Side-chain swaps in a minibinder for a Cyclonatronum DUF4143 protein

The target is a DUF4143 domain-containing protein from Cyclonatronum, and the sequence used here may cover just one domain of it.

Target sequence: MKKATPSQKKVLSQLIFIESFNTLMSETGLQRGELRDDLIQLINADFIHVFEPATFRQVYAYDSDRLDLFCFRATSRGLAQR

The starting design is a helical minibinder of 90 residues: SEALERLVELGDELFYHINKMIEKGDNKKELAKTKREIVKLGFKLYLGVQNGEFTEKDKEDFVKAQKKLVKKVEKDPEAAKKANEILELV

Structure prediction before any mutation:
């Protein structure tokens, strides 16, 4: 993905600091499926990273159908997209 | 820049603790409101520095919101510590 979509930019604007899936859904107004799809594309583009909420550690393996269990933060590349 | 990288690192640690407080329902409404303000102002500050358009007003707005957050998390030692470290950085 060369450039983030408008909905993806909305997600990125919430992620200067680490944030949960549920908060992203409420702050962006995106439906669960819309947010999941945007997050997957942002992860694949290296615009965001995924974090385990209990440990604050970055994770690299996760169930893409259960992104609701994780937190996210934008990378420098992701923040440049807006 | 080194200061922006440190800000992001401190913010991640702070928001970890704040999100735990919100999940527990501790002052959930007020804390969520202040957190949204910090995210908005922090993003504006970050972009301002990155784009060479930084203003003292952006800094003052962020500091004011951050001071409110310190007061709202003061009973949680780890959140209070990180919130104050951010104030010293800015």
């Amino acid at each position: 993905m060369k450039k983030a979509t408008p909905s993806q930019k909305k997600v990125l604007s919430q992620l200067i600091f680490i944030e949960s899936f549920n908060t992203l859904m409420s702050e962006t107004g995106l439906q669960r499926g819309e947010l999941r799809d945007d997050l997957i594309q942002l992860i694949n583009a290296d615009f965001i990273h995924v974090f385990e909420p209990a440990t604050f550690r970055q994770v690299y393996a996760y169930d893409s159908d259960r992104l609701d269990l994780f937190c996210f933060r934008a990378t420098s590349r992701g923040l440049a997209q807006r | 820049s080194e200061a922006l990288e440190r800000l992001v690192e401190l913010g991640d640690e702070l928001f970890y603790h704040i999100n735990k407080m919100i999940e527990k329902g501790d002052n959930k409404k007020e804390l969520a409101k202040t957190k949204r303000e910090i995210v908005k102002l922090g993003f504006k500050l970050y972009l301002g520095v990155q784009n060479g358009e930084f203003t003292e007003k952006d800094k003052e707005d962020f500091v004011k919101a951050q001071k409110k957050l310190v007061k709202k998390v003061e009973k949680d030692p780890e959140a209070a510590k990180k919130a104050n470290e951010i104030l010293e950085l800015v």

Much of the site lies in the target's loops, at Ile16 to Glu19, Ala54 to Phe56, and Arg82. Its helices add Gln14, Thr23, Glu27 and Leu79, and a strand adds Arg73.

Every structure and binding effect below is predicted, and none is measured. Each mutant carries one or two swaps in the binder and is compared with the parent sequence, meaning the best design so far.

1. Q: What happens on changing tyrosine 16 to alanine and leucine 47 to lysine? A: The modelled interface deteriorates. In the parent sequence, Tyr16 rests against target Phe56 and Leu47 against target Arg82, while the mutant cannot be placed reliably. Losing an aromatic contact could hurt, as could bringing a positive charge near an arginine, but the two effects cannot be separated.

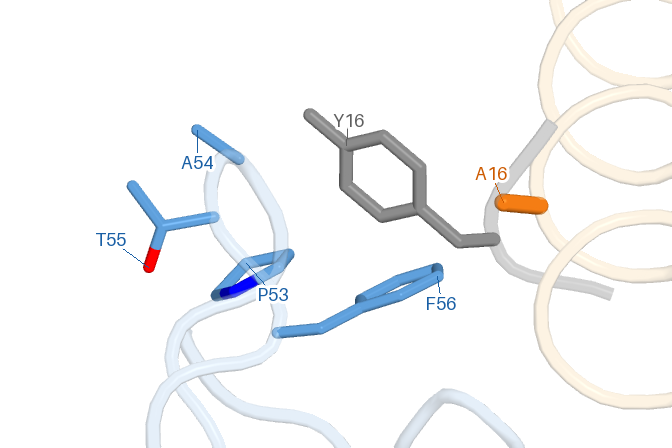
Tyrosine 16 to alanine, with the old side chain in gray, the new one in orange and target Pro53 to Phe56 in blue. Dashes in these pictures mark polar contacts in a single prediction; some don't hold up in repeat predictions, and the text doesn't count them.

2. Q: How does phenylalanine 43 to lysine fare? A: It underperforms in silico. The binder's ring lies against target Ser13 and Leu79, and with lysine there is no dependable model of the complex. A slim, flexible chain may be a poor substitute for a broad, flat group here.

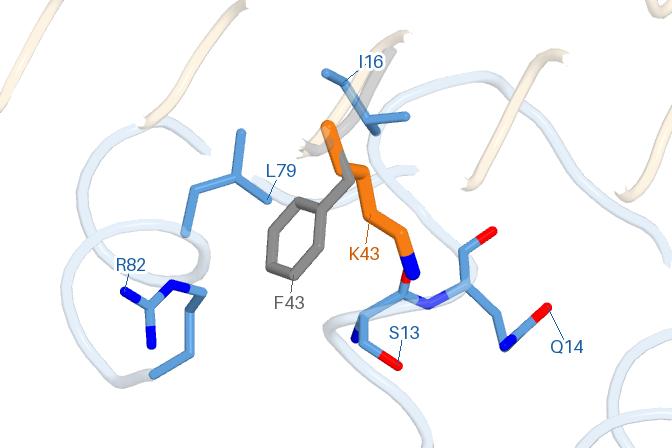
Phenylalanine 43 to lysine, overlaid on the parent's pose, with target Ser13, Gln14, Ile16, Leu79 and Arg82.

3. Q: What is the effect of phenylalanine 15 to tyrosine? A: The predicted effect is negative. Binder Phe15 presses against target Phe17, and the mutant's position is uncertain. Tyrosine adds only a hydroxyl, which suggests that this spot has little room for a larger ring or a buried polar group.

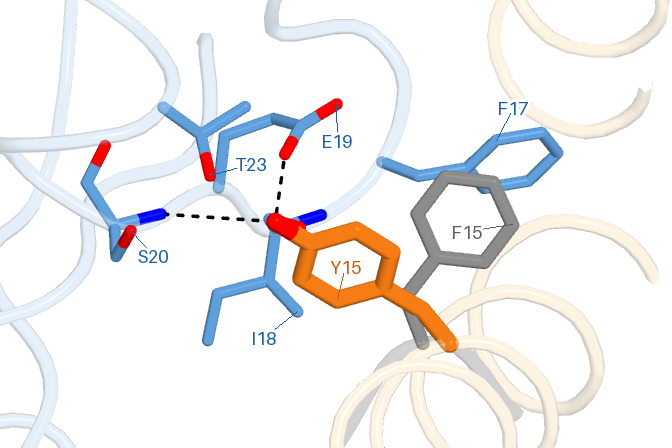
Phenylalanine 15 to tyrosine, beside target Phe17 to Ser20 and Thr23.

4. Q: What about lysine 35 to asparagine? A: This mutant underperforms in silico and has no trustworthy docked arrangement. In the parent sequence, Lys35 forms a salt bridge with target Glu19. Asparagine is shorter and neutral, so loss of that charge pair is a likely cause.

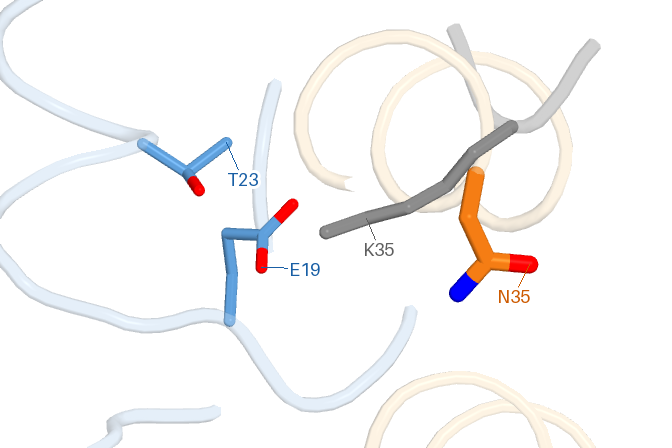
Lysine 35 to asparagine, overlaid on the parent's pose, with target Glu19 and Thr23.

5. Q: What comes of pairing valine 8 to alanine with arginine 36 to glutamine? A: The modelled interface deteriorates. Binder Val8 sits against target Arg73, while binder Arg36 lies along target Glu27 and pairs with its charge. The swaps trim one side chain and neutralize the other. The new contacts are uncertain, and this mutant alone cannot assign the blame.

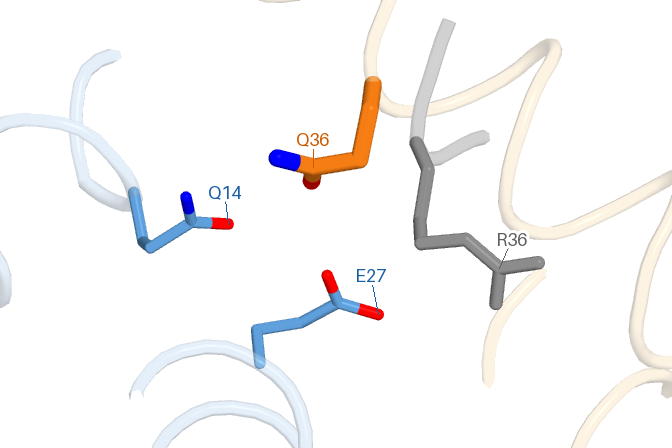
Arginine 36 to glutamine, with target Gln14 and Glu27.

6. Q: How does the design respond to glycine 11 to histidine? A: The effect is predicted to be negative. Gly11, in the binder's first helix, only grazes target Phe17. A bulky ring may crowd that close approach, though the mutant gives no reliable structure in which to check.

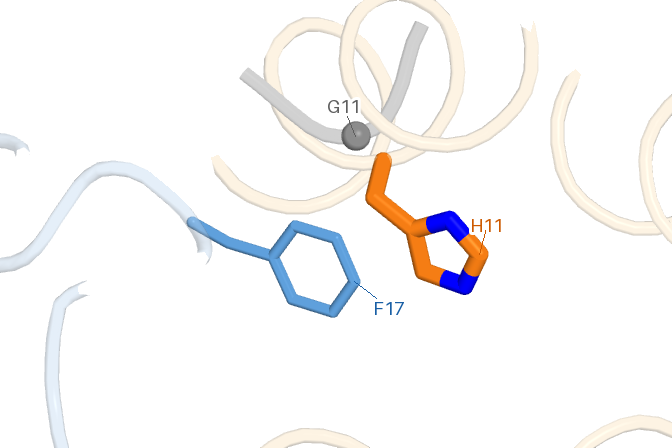
Glycine 11 to histidine, next to target Phe17.

7. Q: What does asparagine 19 to aspartate do? A: The predicted effect is neutral, and the swap is not kept. Binder Asn19 hydrogen-bonds to target Glu19, whereas aspartate just brushes target Phe56. Elsewhere, binder Tyr16 gains contact with target Thr55 and binder Arg36 forms a salt bridge with target Glu19, while binder Leu7 loses its packing against target Phe17. These changes may roughly cancel.

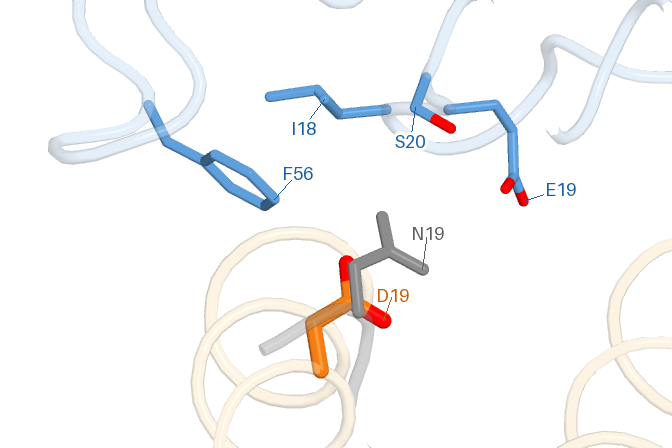
Asparagine 19 to aspartate, with target Ile18, Glu19, Ser20 and Phe56.

8. Q: What happens with valine 8 to alanine alone? A: It underperforms in silico, leaving the binder's placement in doubt. This swap is therefore harmful even with binder Arg36 intact. Valine's branched side chain probably supplies a contact with target Arg73 that a single methyl group cannot.

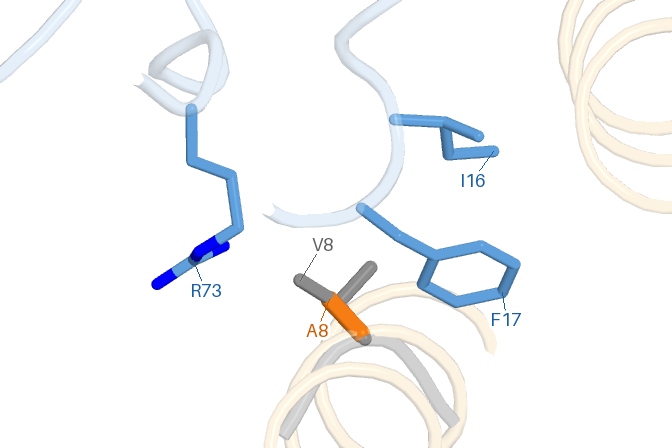
Valine 8 to alanine, with target Ile16, Phe17 and Arg73.

9. Q: How about glycine 11 to aspartate? A: The modelled interface deteriorates, and no convincing complex emerges. Two quite different side chains have now done worse than glycine beside target Phe17. Space may be tight, or polar groups may be unwelcome against that nonpolar ring.

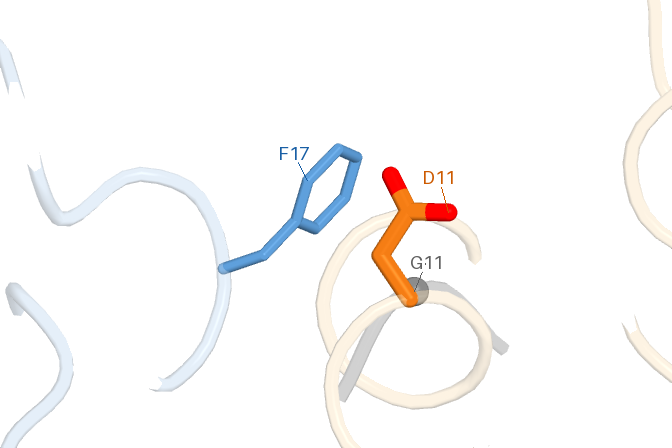
Glycine 11 to aspartate, overlaid on the parent's pose, with target Phe17.

10. Q: What follows from leucine 7 to valine? A: The mutant performs about level in silico, so the parent sequence stays. Leucine leans on target Phe17, and the shorter valine hardly reaches it. That particular contact seems to contribute little.

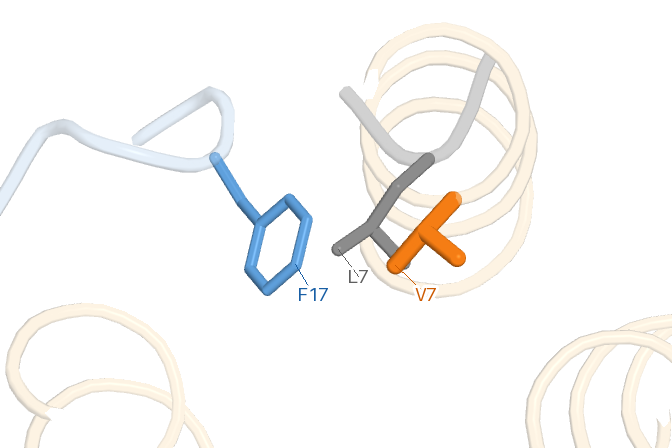
Leucine 7 to valine, near target Phe17.

11. Q: How does phenylalanine 43 to arginine fare? A: The modelled interface improves, and this mutant becomes the parent sequence. Arginine keeps the contact with target Ser13, trades target Leu79 for Ile16, and hydrogen-bonds to the backbone of target Gln81. Binder Leu47 now covers target Leu79. Since lysine did poorly here, charge alone is an unlikely explanation. Arginine's flat guanidinium group, able both to pack and to donate several hydrogen bonds, may be the difference.

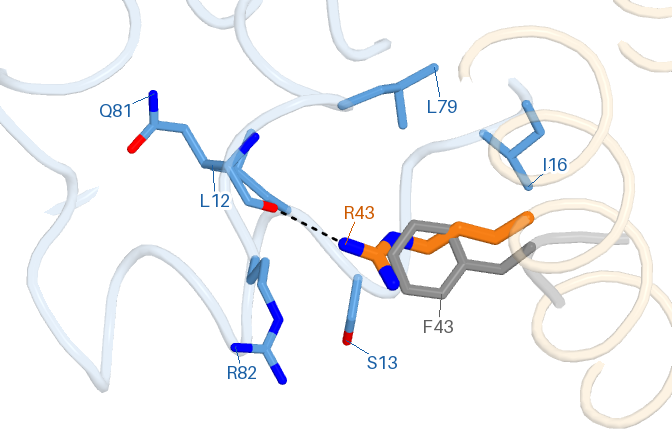
Phenylalanine 43 to arginine, with target Ser13, Ile16, Leu79, Gln81 and Arg82.

12. Q: What is the effect of glycine 42 to leucine? A: The predicted effect is strongly positive, and the swap is carried forward. Gly42 only skims target Ile16, whereas leucine settles against target Phe17, and the binder shifts. Binder Asp12 gains contact with target Phe17, binder Tyr16 meets target Thr55, and binder Lys20 hydrogen-bonds to the backbone of target Ala54. In exchange, binder Leu7 and Arg36 stop packing against target Phe17 and Glu27 respectively, and binder Lys35 loses its salt bridge to target Glu19. Covering an aromatic ring with a nonpolar side chain plausibly drives the gain, though the new seating may share the credit.

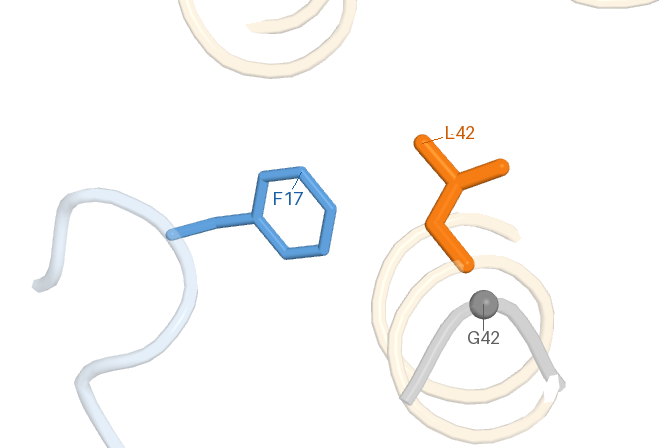
Glycine 42 to leucine, with the old binder overlaid on the new pose beside target Phe17.

13. Q: What comes of phenylalanine 15 to leucine together with valine 39 to isoleucine? A: The modelled interface holds about steady, and neither swap is kept. Leu15 replaces firm contact with target Phe17 by light touches on target Phe17, Ile18 and Phe56. At binder position 39, either residue scarcely reaches target Glu19. Both swaps preserve nonpolar character, which may be why the pair is tolerated.

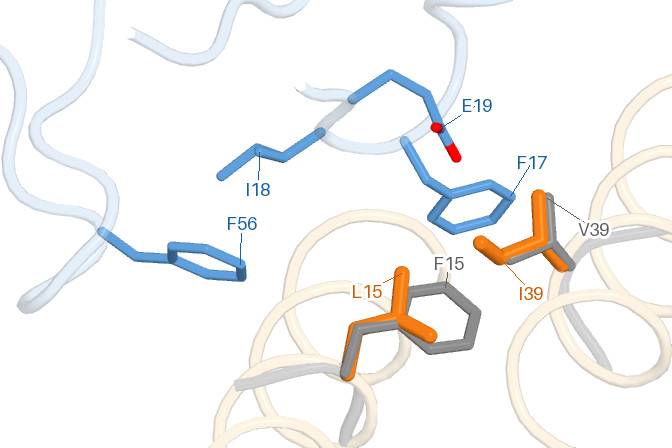
Phenylalanine 15 to leucine and valine 39 to isoleucine, with target Phe17, Ile18, Glu19 and Phe56.

14. Q: What happens on changing asparagine 51 to lysine and glutamine 66 to phenylalanine? A: The mutant outperforms in silico, and both swaps join the parent sequence. Position 51 is in the binder's second helix and position 66 in its third. Neither makes lasting contact with the target before or after, so contacts do not explain the result. An effect on the binder's own fold is possible, and neither swap can be credited alone.

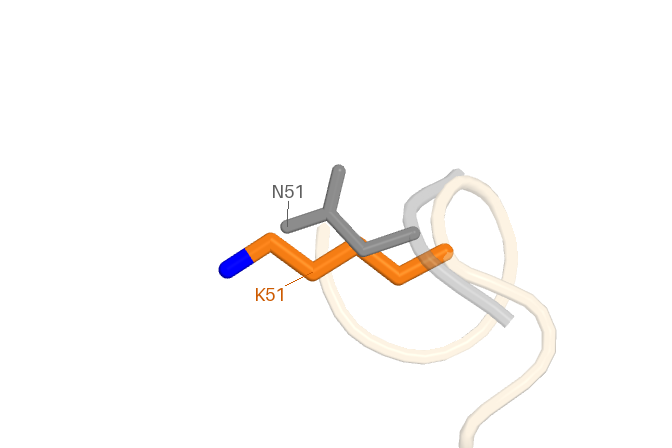
Asparagine 51 to lysine, with no target residue near enough to be drawn.

15. Q: What about asparagine 19 to tyrosine combined with leucine 42 to histidine? A: The modelled interface deteriorates sharply. Binder Asn19 lightly touches target Phe56, while tyrosine reaches target Pro53. His42 still meets target Phe17, as leucine does. Binder Lys35 and Arg36 gain salt bridges with target Glu19 and Glu27 respectively, but binder Tyr46 loses target Leu79. A polar histidine may cover the target's ring less well than leucine, although the tyrosine could also be responsible.

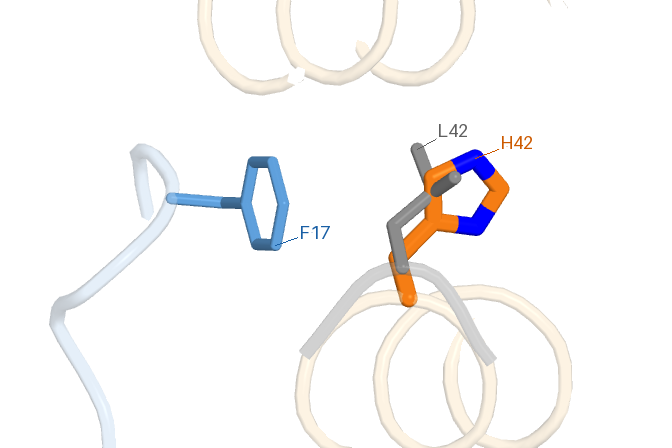
Leucine 42 to histidine, beside target Phe17.

16. Q: What does phenylalanine 15 to tryptophan do? A: Its predicted effect is strongly negative. Tryptophan still lies against target Phe17, but three other contacts vanish: binder Asp12 with target Phe17, binder Tyr16 with target Thr55, and the hydrogen bond from binder Lys20 to target Ala54. The larger ring may nudge the first helix out of place. A size limit would also fit the earlier results with tyrosine and leucine.

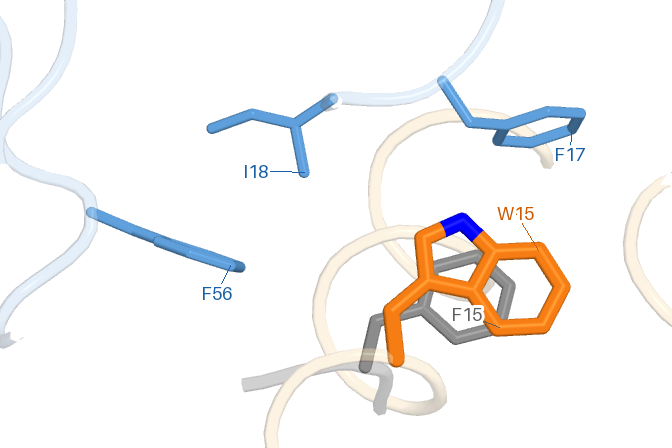
Phenylalanine 15 to tryptophan, with target Phe17, Ile18 and Phe56.

17. Q: How does the design respond to arginine 43 to histidine? A: It underperforms the parent sequence in silico. In the current pose, Arg43 lies across target Gln14, Ile16 and Phe17, hydrogen-bonds to that glutamine's backbone and side chain, and forms a salt bridge with target Glu19. Histidine retains the packing but none of these polar links, probably because it is shorter and mostly uncharged. A salt bridge gained between binder Arg36 and target Glu27 apparently does not compensate.

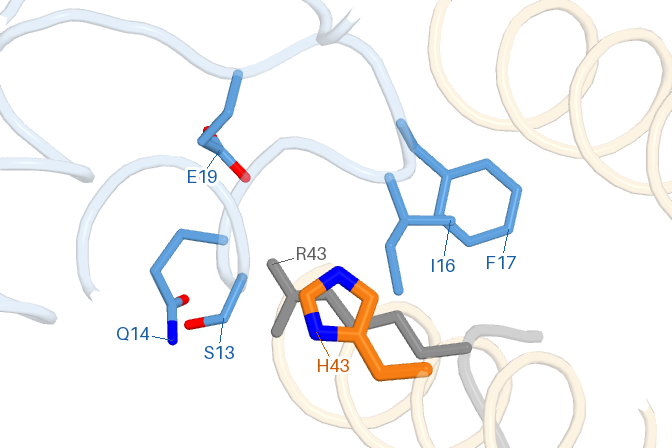
Arginine 43 to histidine, with target Ser13, Gln14, Ile16, Phe17 and Glu19.

The best design overall is mutant 14, which carries glycine 42 to leucine, phenylalanine 43 to arginine, asparagine 51 to lysine and glutamine 66 to phenylalanine. It far outperforms the starting design in silico, and its interface is predicted with confidence.

Final sequence: SEALERLVELGDELFYHINKMIEKGDNKKELAKTKREIVKLLRKLYLGVQKGEFTEKDKEDFVKAFKKLVKKVEKDPEAAKKANEILELV

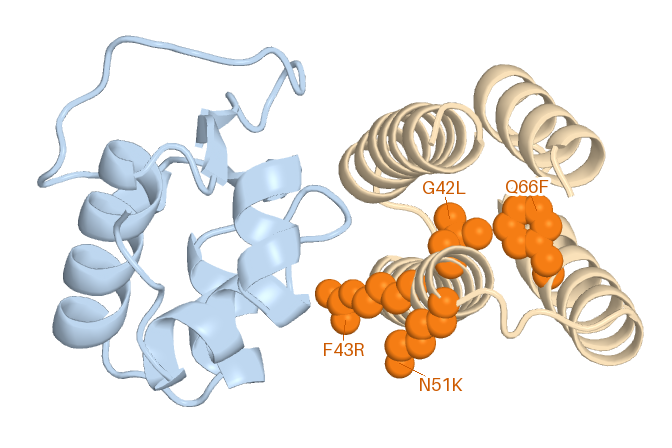
The final complex, with the target in pale blue, the binder in pale orange and the side chains that differ from the start as orange spheres.

Against this target, the predictions favor a snug nonpolar cover for the loop residues Ile16 and Phe17. Binder Phe15 and Leu42 meet target Phe17, binder Tyr46 and Leu47 meet target Ile16, and Tyr46 also reaches target Leu79. Leucine at position 42 gives the largest predicted gain, and valine is preferred to alanine at position 8, against target Arg73.

Around that patch, the models favor side chains that both pack and make polar bonds, notably binder Arg43 with target Gln14 and Glu19. Binder Asp12 links to the backbone of target Ile18 and pairs with target Arg73, binder Arg36 pairs with target Glu19, and binder Tyr16 and Lys20 hold the target's Ala54 to Phe56 loop. Those four binder residues, like Tyr46 and Leu47, are never swapped alone, so their importance is inferred from the model.

The predictions disfavor rings larger than phenylalanine at binder position 15, histidine or aspartate at 11, and lysine or histidine at 43. They tolerate modest swaps at 7 and 19, and the paired nonpolar swaps at 15 and 39.